The target is a Staygreen protein domain-containing protein from Staphylococcaceae.

Target sequence: MGLDMYIYLEDKETKEVIEYSYYRKFNALQGYFVKQYELENCGKVQLTYEMINDIYLMLNEIRHNPEKAHLLMPTFPGPFFGSYKYDQIYHAYVHQAAGDFYHAKFLDYEKYNLYFSSDW

Starting minibinder sequence: MTRDEIIYRAYRMYRDASAEFFGKPEFQQEFFERFEEIEKITDLEELEEALEEFEEMIEEYEEEIR

Structure prediction before any mutation:
Amino acid sequence: MGLDMYIYLEDKETKEVIEYSYYRKFNALQGYFVKQYELENCGKVQLTYEMINDIYLMLNEIRHNPEKAHLLMPTFPGPFFGSYKYDQIYHAYVHQAAGDFYHAKFLDYEKYNLYFSSDW
Amino acid sequence: MTRDEIIYRAYRMYRDASAEFFGKPEFQQEFFERFEEIEKITDLEELEEALEEFEEMIEEYEEEIR
């Protein structure tokens, strides 16, 4: 029970879909998508290069300046969304997501679509 | 291995190490920085050597937390 968050990769030609990334109760990232892209429960948002780059730059800034976490990507309350502290779990997810979004910057977007989705 | 294959393997190594060290962001930070450095290498032989060094670094840190 609680917040599940996914990044899916779709091959445009074959239509094969695979799970690219998964996060559980990383409510700060969920809040970013709600506020910036009006993501709804069980909804999805297609990720463009510009969005991926913007998200990477935000995560990278937090990675190098953890004291700015509450300003750059505040925690986001919701039912069973986990901890709202800027603690070691928060920063563990920041590092994981930074790597995922960094790698995603170099995907061939003429061949692939990338989506963010969450449910709770 | 091709450059793309090495980069993808480095990403997978980073991803696995990051998961293993979940809750220890100081280690995750170092794994990420090494992955970023590897992505910038253009010479194939240098890139293959960097991949091996990355694997060794991860193994050393695994022993520290054992």

All structures and binding effects described here are computed predictions, not experimental measurements.

## Variant 1: R15N/G23V/F32Y

Predicted binding strength for R15N/G23V/F32Y seems far lower than for the starting design. Originally, binder Arg15 hydrogen-bonds to the backbone of target Tyr20, and Gly23 in the binder's loop grazes the surface. Phe32, on the binder's second helix, nestles among target Tyr56, Arg63, Ala98, Gly99 and Tyr102. The variant has no reliable placement, and no one mutation can be blamed. The starting design stays.

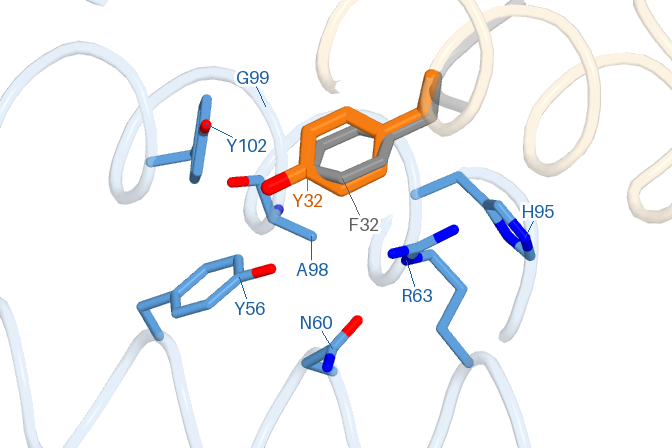
F32Y is overlaid on the earlier pose, with the old side chain gray, the new one orange, and target residues including Tyr56, Arg63 and Tyr102 blue. Each close-up shows one of several predicted models, with close polar atoms joined by dashes; the text counts only contacts that most of the models share.

## Variant 2: D4E/Y11L/Y14N

Carrying D4E/Y11L/Y14N, the binder is expected to attach more firmly. On its first helix, Tyr11 hydrogen-bonds to target Asp100 and rests against His103, whereas Leu11 lies against target Tyr102, His103 and Phe106. Binder position 14 gives up its contacts with target His95 and Gly99, and position 4 makes no lasting contact either way. Binder Tyr8 also gains a hydrogen bond to target His103. Leucine plausibly suits the aromatic patch, though its effect is not isolated. All three mutations carry forward.

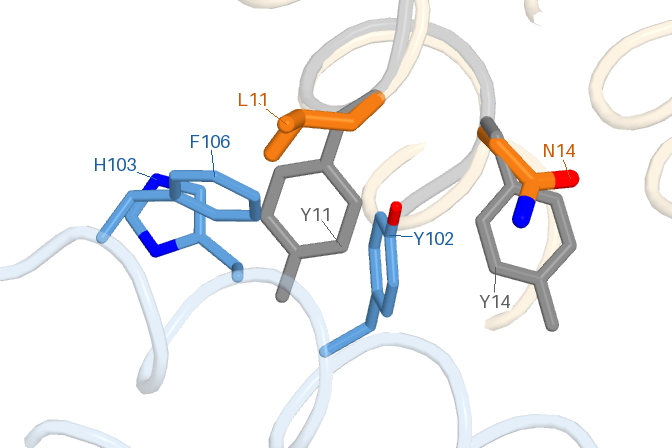
Y11L and Y14N appear with target Tyr102, His103 and Phe106, the old binder overlaid on the new pose.

## Variant 3: A19M

Per the model, A19M probably boosts affinity. Binder Ala19 touches target Gln96, while the longer methionine reaches target Ala92 and Tyr93, likely burying more nonpolar surface. The pose also shifts, taking binder Tyr8 from target His103 and Phe106 to Tyr20, so the benefit may not be purely local. Met19 is kept.

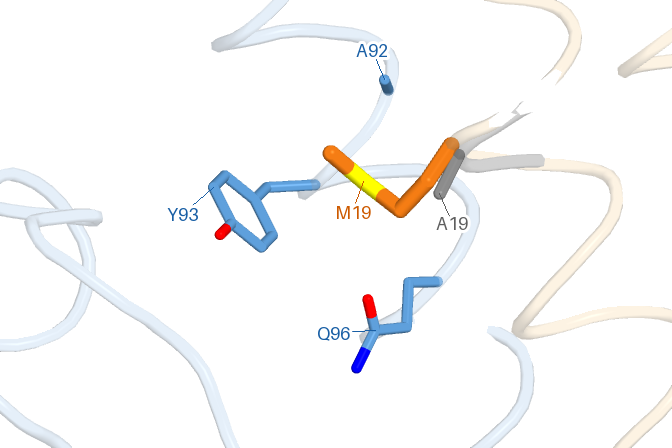
A19M appears with target Ala92, Tyr93 and Gln96, the old binder overlaid on the new pose.

## Variant 4: S18D/Q29S/F32H

The S18D/Q29S/F32H variant is predicted to bind much more weakly than the best design so far. Beforehand, binder Ser18 sits against target His95 and Gln96, binder Gln29 hydrogen-bonds to target Arg63, and binder Phe32 covers target Arg63, Ala98 and Gly99. No dependable pose emerges afterward. Burying a charge at 18 or a more polar ring at 32 could be costly.

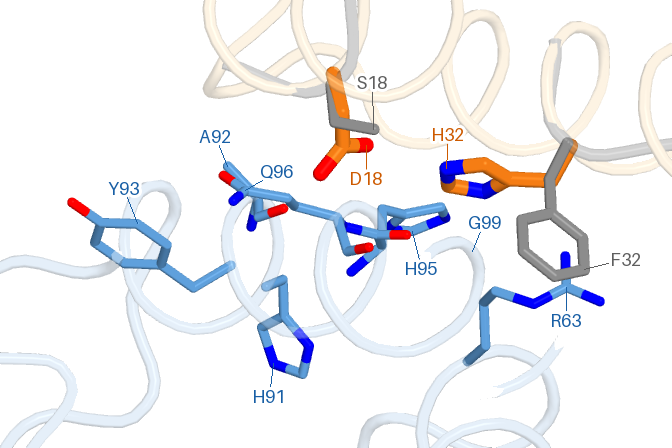
F32H and S18D are overlaid on the earlier pose near target Arg63, His95, Gln96 and Gly99.

## Variant 5: Y8M/Q29T

Computed affinity following Y8M/Q29T turns out far lower. The binder loses the Tyr8 ring that leans on target Tyr20 and the Gln29 amide that bonds to target Arg63. Threonine may be too short to substitute, but the variant cannot be placed well enough to tell.

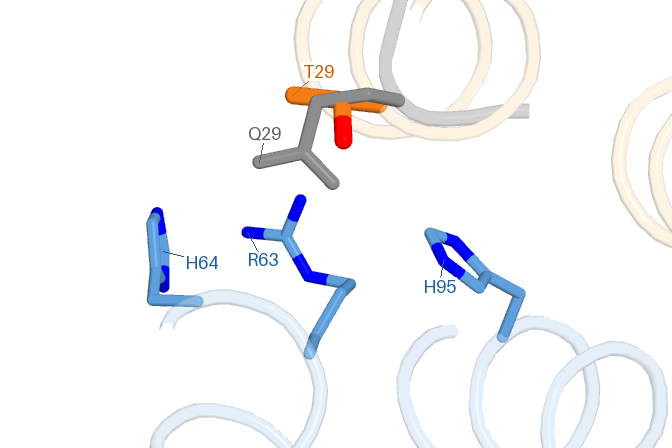
Q29T is shown with target Arg63, His64 and His95.

## Variant 6: F22A/E39V

Modelled binding for F22A/E39V seems stronger than for the best design so far. In the binder's loop, Phe22 lies on target Gln88 and Ile89, while Ala22 only brushes Gln88 and Ala92. Binder Val39 loses the glutamate's hydrogen bond to target Tyr102 but stays against that ring and Phe106, and binder Glu36 gains a backbone hydrogen bond with Tyr102. A small nonpolar side chain may suit these rings better than a charged one, though either mutation could be responsible. Both are kept.

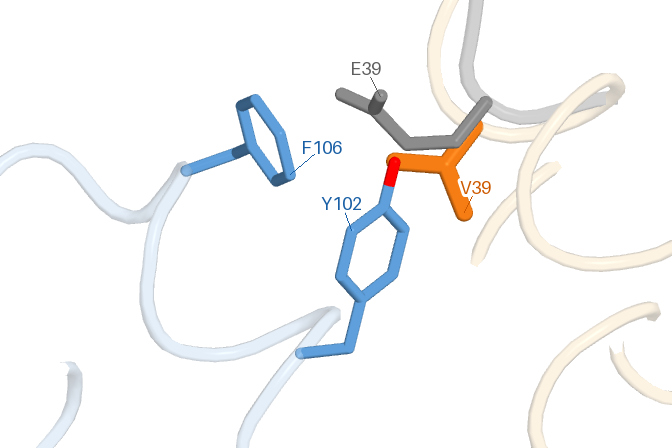
E39V is shown with target Tyr102 and Phe106.

## Variant 7: R15Q

With R15Q, the binder is predicted to attach far less firmly. Its Arg15 forms a salt bridge with target Asp100, hydrogen-bonds to the Tyr20 backbone and lies along Ser21 and Gln96. With glutamine the pose is different, and the residue meets target Tyr22, Tyr23, Arg24 and Gln96. New hydrogen bonds there do not compensate, suggesting that arginine's charge and reach anchor the interface.

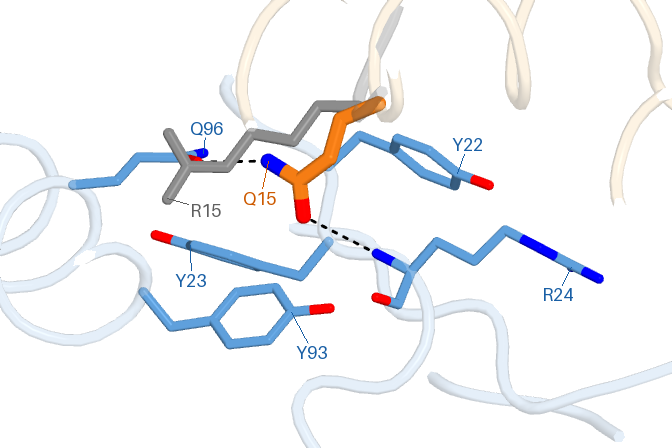
R15Q appears with target Tyr22, Tyr23, Arg24 and Gln96, the old binder overlaid on the new pose.

## Variant 8: F32L/E36I

According to the model, F32L/E36I probably raises affinity. Binder Leu32 keeps target Arg63 and Ala98 but lets go of Tyr56, His95 and Gly99. Binder Ile36 still rests on target Tyr102, without the hydrogen bonds that Glu36 makes. Elsewhere, binder Glu33 gains a salt bridge with target Arg63, and binder Leu11 and Phe35 regain target Gly99 and His103, respectively. The aliphatic pair may let the helices settle better. Both mutations carry forward.

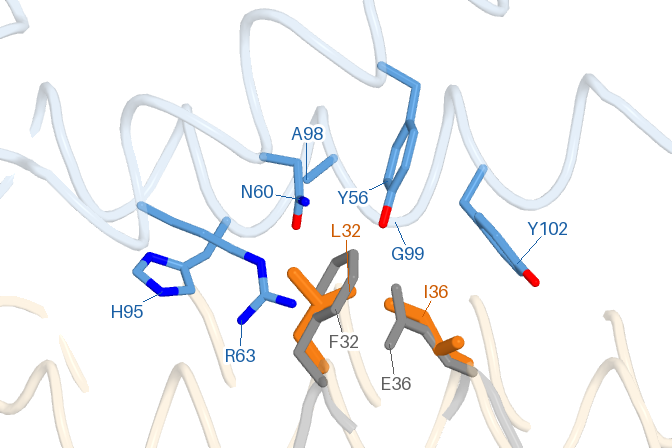
F32L and E36I are shown with target residues including Tyr56, Arg63, Ala98 and Tyr102.

## Variant 9: Q29T/L32Y

The Q29T/L32Y variant is expected to show much weaker binding than the best design so far. Binder Gln29 by now only skims target Arg63, His64 and His95, while binder Leu32 sits against target Arg63 and Ala98. The variant yields no trustworthy pose. Both Thr29 and Tyr32 occur in earlier unfavorable variants, so either may be at fault.

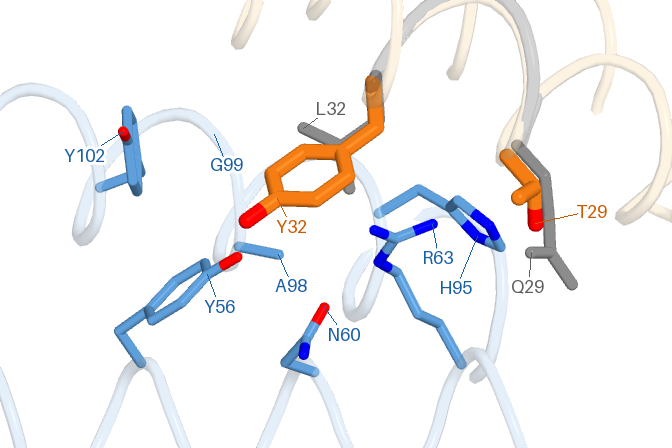
L32Y and Q29T are overlaid on the earlier pose near target Arg63, His95 and Ala98.

## Variant 10: M19L/V39Y

Predicted affinity after M19L/V39Y comes out lower. Binder Leu19 touches target Ala92 and Tyr93 as methionine does, and binder Tyr39 adds target His103 to the valine's partners, Tyr102 and Phe106. These contacts do not explain the decline.

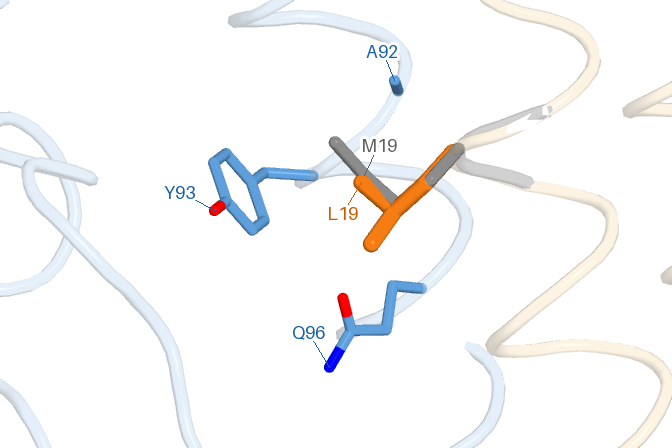
M19L is shown with target Ala92, Tyr93 and Gln96.

## Variant 11: R15Y/L32I

Computed binding strength for R15Y/L32I seems far below that of the best design so far. The variant's placement is unresolved, but tyrosine cannot reproduce the salt bridge from binder Arg15 to target Asp100, a likely cause given R15Q. Isoleucine, which branches nearer the backbone than leucine, may also fit differently against target Arg63 and Ala98.

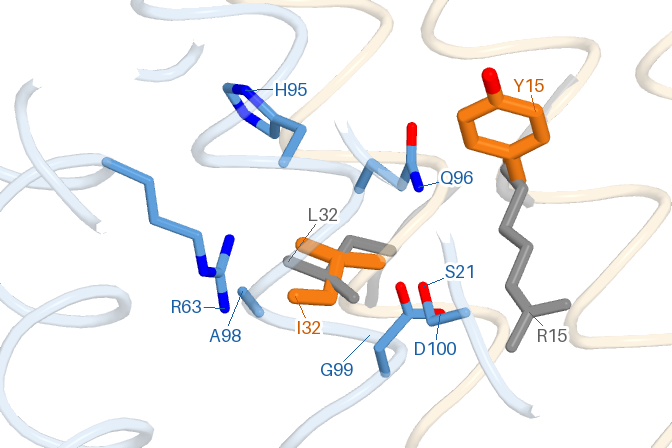
R15Y and L32I are overlaid on the earlier pose near target Ser21, Arg63, Ala98 and Asp100.

## Variant 12: S18A/L32Y/I36E

Carrying S18A/L32Y/I36E, the binder is expected to hold the target far less firmly. Binder Ala18 keeps the serine's contacts with target His95 and Gln96. Binder Tyr32 adds a hydrogen bond to the backbone of target Ala98, and binder Glu36 adds one to target Tyr56. However, the salt bridge from binder Glu33 to target Arg63 disappears, as does the packing of binder Leu11 against target Gly99 and of binder Arg15 against target Asp100. These losses may outweigh the new bonds.

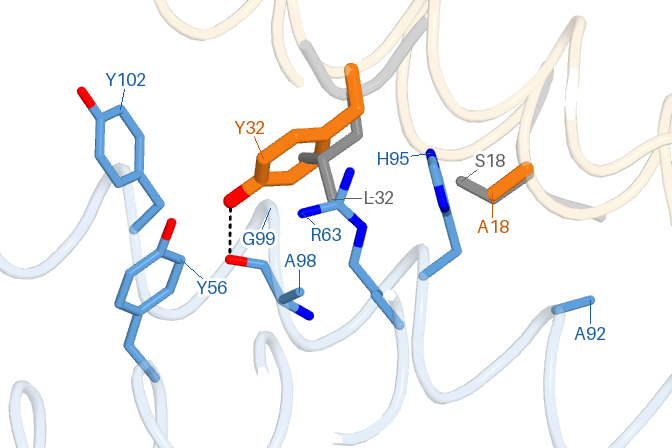
L32Y and S18A are shown with target residues including Arg63, His95, Ala98 and Gly99.

## Variant 13: Y8I/Q29R

Per the model, Y8I/Q29R probably lowers affinity sharply. Binder position 8 leaves target Tyr20 and only grazes His103. Binder Arg29, like the glutamine, makes little contact, and its positive charge may be unwelcome near target Arg63. Binder Ile7 picks up target His103, but binder Leu11 loses target Gly99 and His103, suggesting a less well seated first helix.

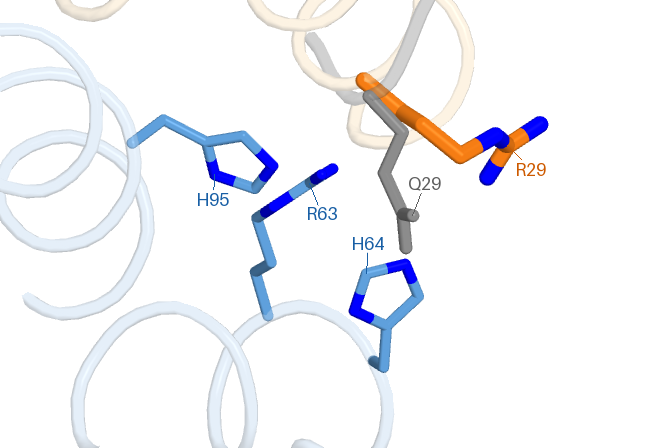
Q29R is shown with target Arg63, His64 and His95.

## Variant 14: F35Y

The F35Y variant is predicted to show far weaker binding than the best design so far. Binder Phe35 lies against target Gly99 and His103, and adding just a hydroxyl leaves no credible pose. Glycine lets a ring come close to the target helix, so the hydroxyl may lack room or a hydrogen-bond partner.

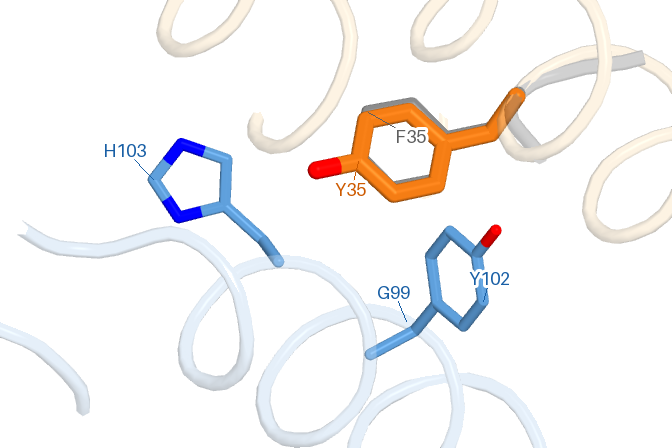
F35Y is overlaid on the earlier pose near target Gly99, Tyr102 and His103.

## Variant 15: N14I/A22L/L32I

Modelled affinity following N14I/A22L/L32I turns out much lower. Beforehand, binder Asn14 brushes target His95 and Gly99, binder Ala22 rests on target Gln88, and binder Leu32 meets target Arg63 and Ala98. Added bulk or altered branching could disturb this fit, but without a reliable pose the cause stays open.

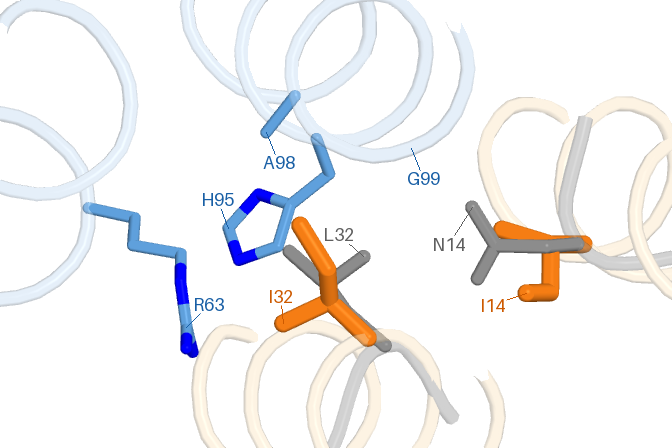
L32I and N14I are overlaid on the earlier pose near target Arg63, His95, Ala98 and Gly99.

## Variant 16: G23S/E33L

Predicted binding for G23S/E33L appears far weaker than for the best design so far. Leucine cannot form the salt bridge between binder Glu33 and target Arg63. Binder Gly23 hardly meets target Gln88, but it may allow a loop shape that serine disfavors. The variant has no clear placement to support either idea.

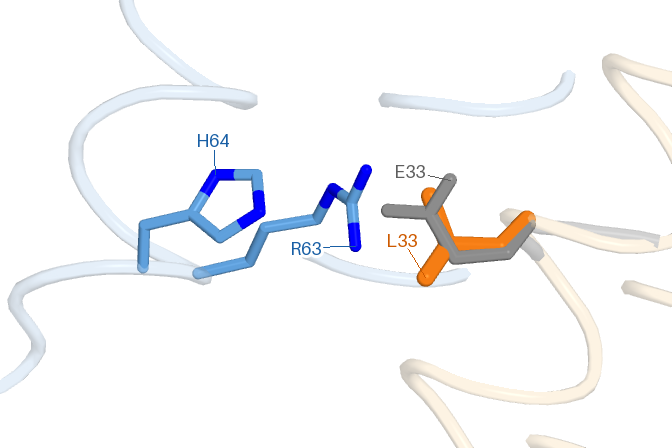
E33L is overlaid on the earlier pose near target Arg63 and His64.

## Variant 17: M19K/I36R

With M19K/I36R, the binder is expected to attach much less firmly. Positive charges replace binder Met19, against target Ala92 and Tyr93, and binder Ile36, against target Tyr102. No convincing pose results, perhaps because these largely nonpolar spots cannot repay the cost of stripping water from a charge.

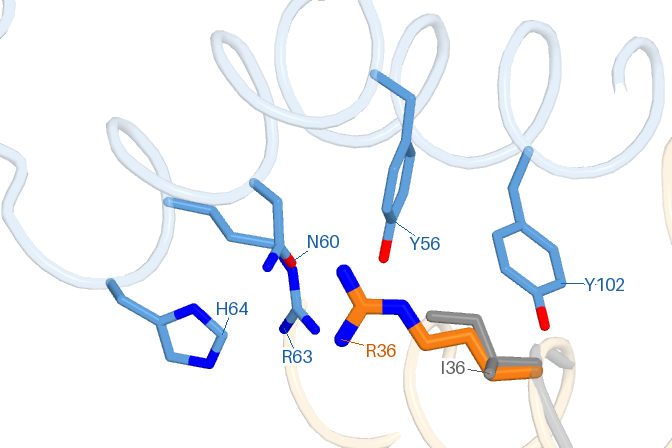
I36R is overlaid on the earlier pose near target Tyr56, Arg63 and Tyr102.

## Variant 18: A22V/F35Y

The model indicates that A22V/F35Y probably reduces affinity greatly. The mutations enlarge binder Ala22 beside target Gln88 and binder Phe35 beside target Gly99 and His103, and the pose becomes uncertain. F35Y alone causes a large predicted loss, so this says little about valine.

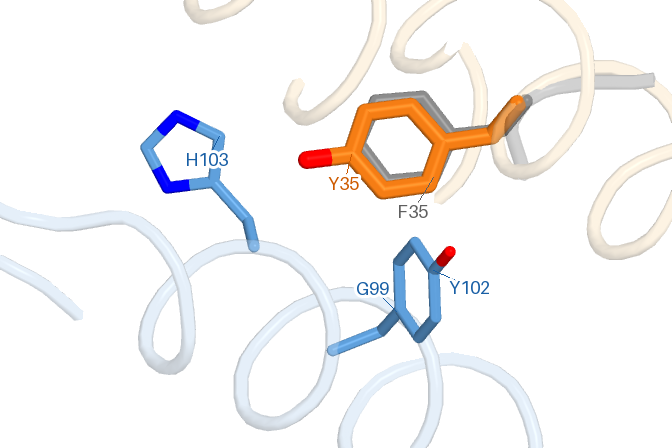
F35Y from this variant is overlaid on the earlier pose with target Gly99, Tyr102 and His103.

## What the target wants

The best design overall is variant 8, which carries D4E/Y11L/Y14N/A19M/F22A/F32L/E36I/E39V. It is predicted to bind far better than the starting design, and its interface is modelled with confidence.

Final sequence: MTREEIIYRALRMNRDASMEFAGKPEFQQEFLERFIEIVKITDLEELEEALEEFEEMIEEYEEEIR

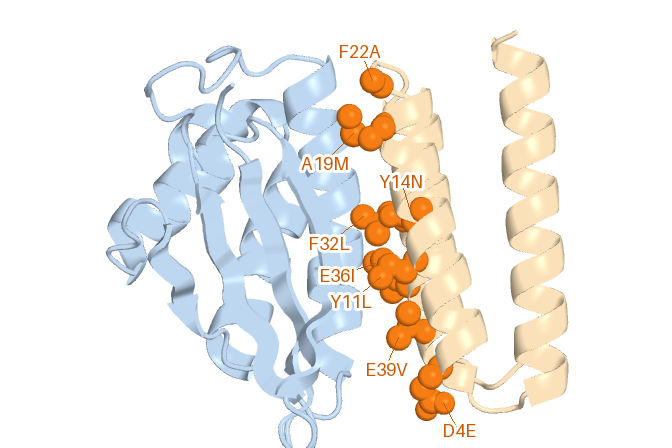
The final complex shows the target in pale blue, the binder in pale orange and the side chains that differ from the start as orange spheres.

The predictions favor a largely nonpolar binder face supported by salt bridges. Single mutations give the clearest evidence: arginine at binder position 15 for target Asp100 and the Tyr20 backbone, phenylalanine at 35 against target Gly99 and His103, and methionine at 19 against target Ala92 and Tyr93.

Combined mutations point less directly to aliphatic side chains: binder Leu11, Ile36 and Val39 around target Tyr102, His103 and Phe106, and binder Leu32 against target Arg63 and Ala98. The favored binder also keeps Glu33 paired with target Arg63, Tyr8 on target Tyr20, Ser18 and Gln28 beside target His95, and small loop residues at 22 and 23.

The predictions argue against removing the binder's charge at 15 or adding a hydroxyl at 35. More tentatively, they disfavor charges at 18, 19 or 36, tyrosine, histidine or isoleucine at 32, and replacing Gln29. Extra hydrogen bonds do not by themselves improve predicted affinity when existing packing and salt bridges are lost.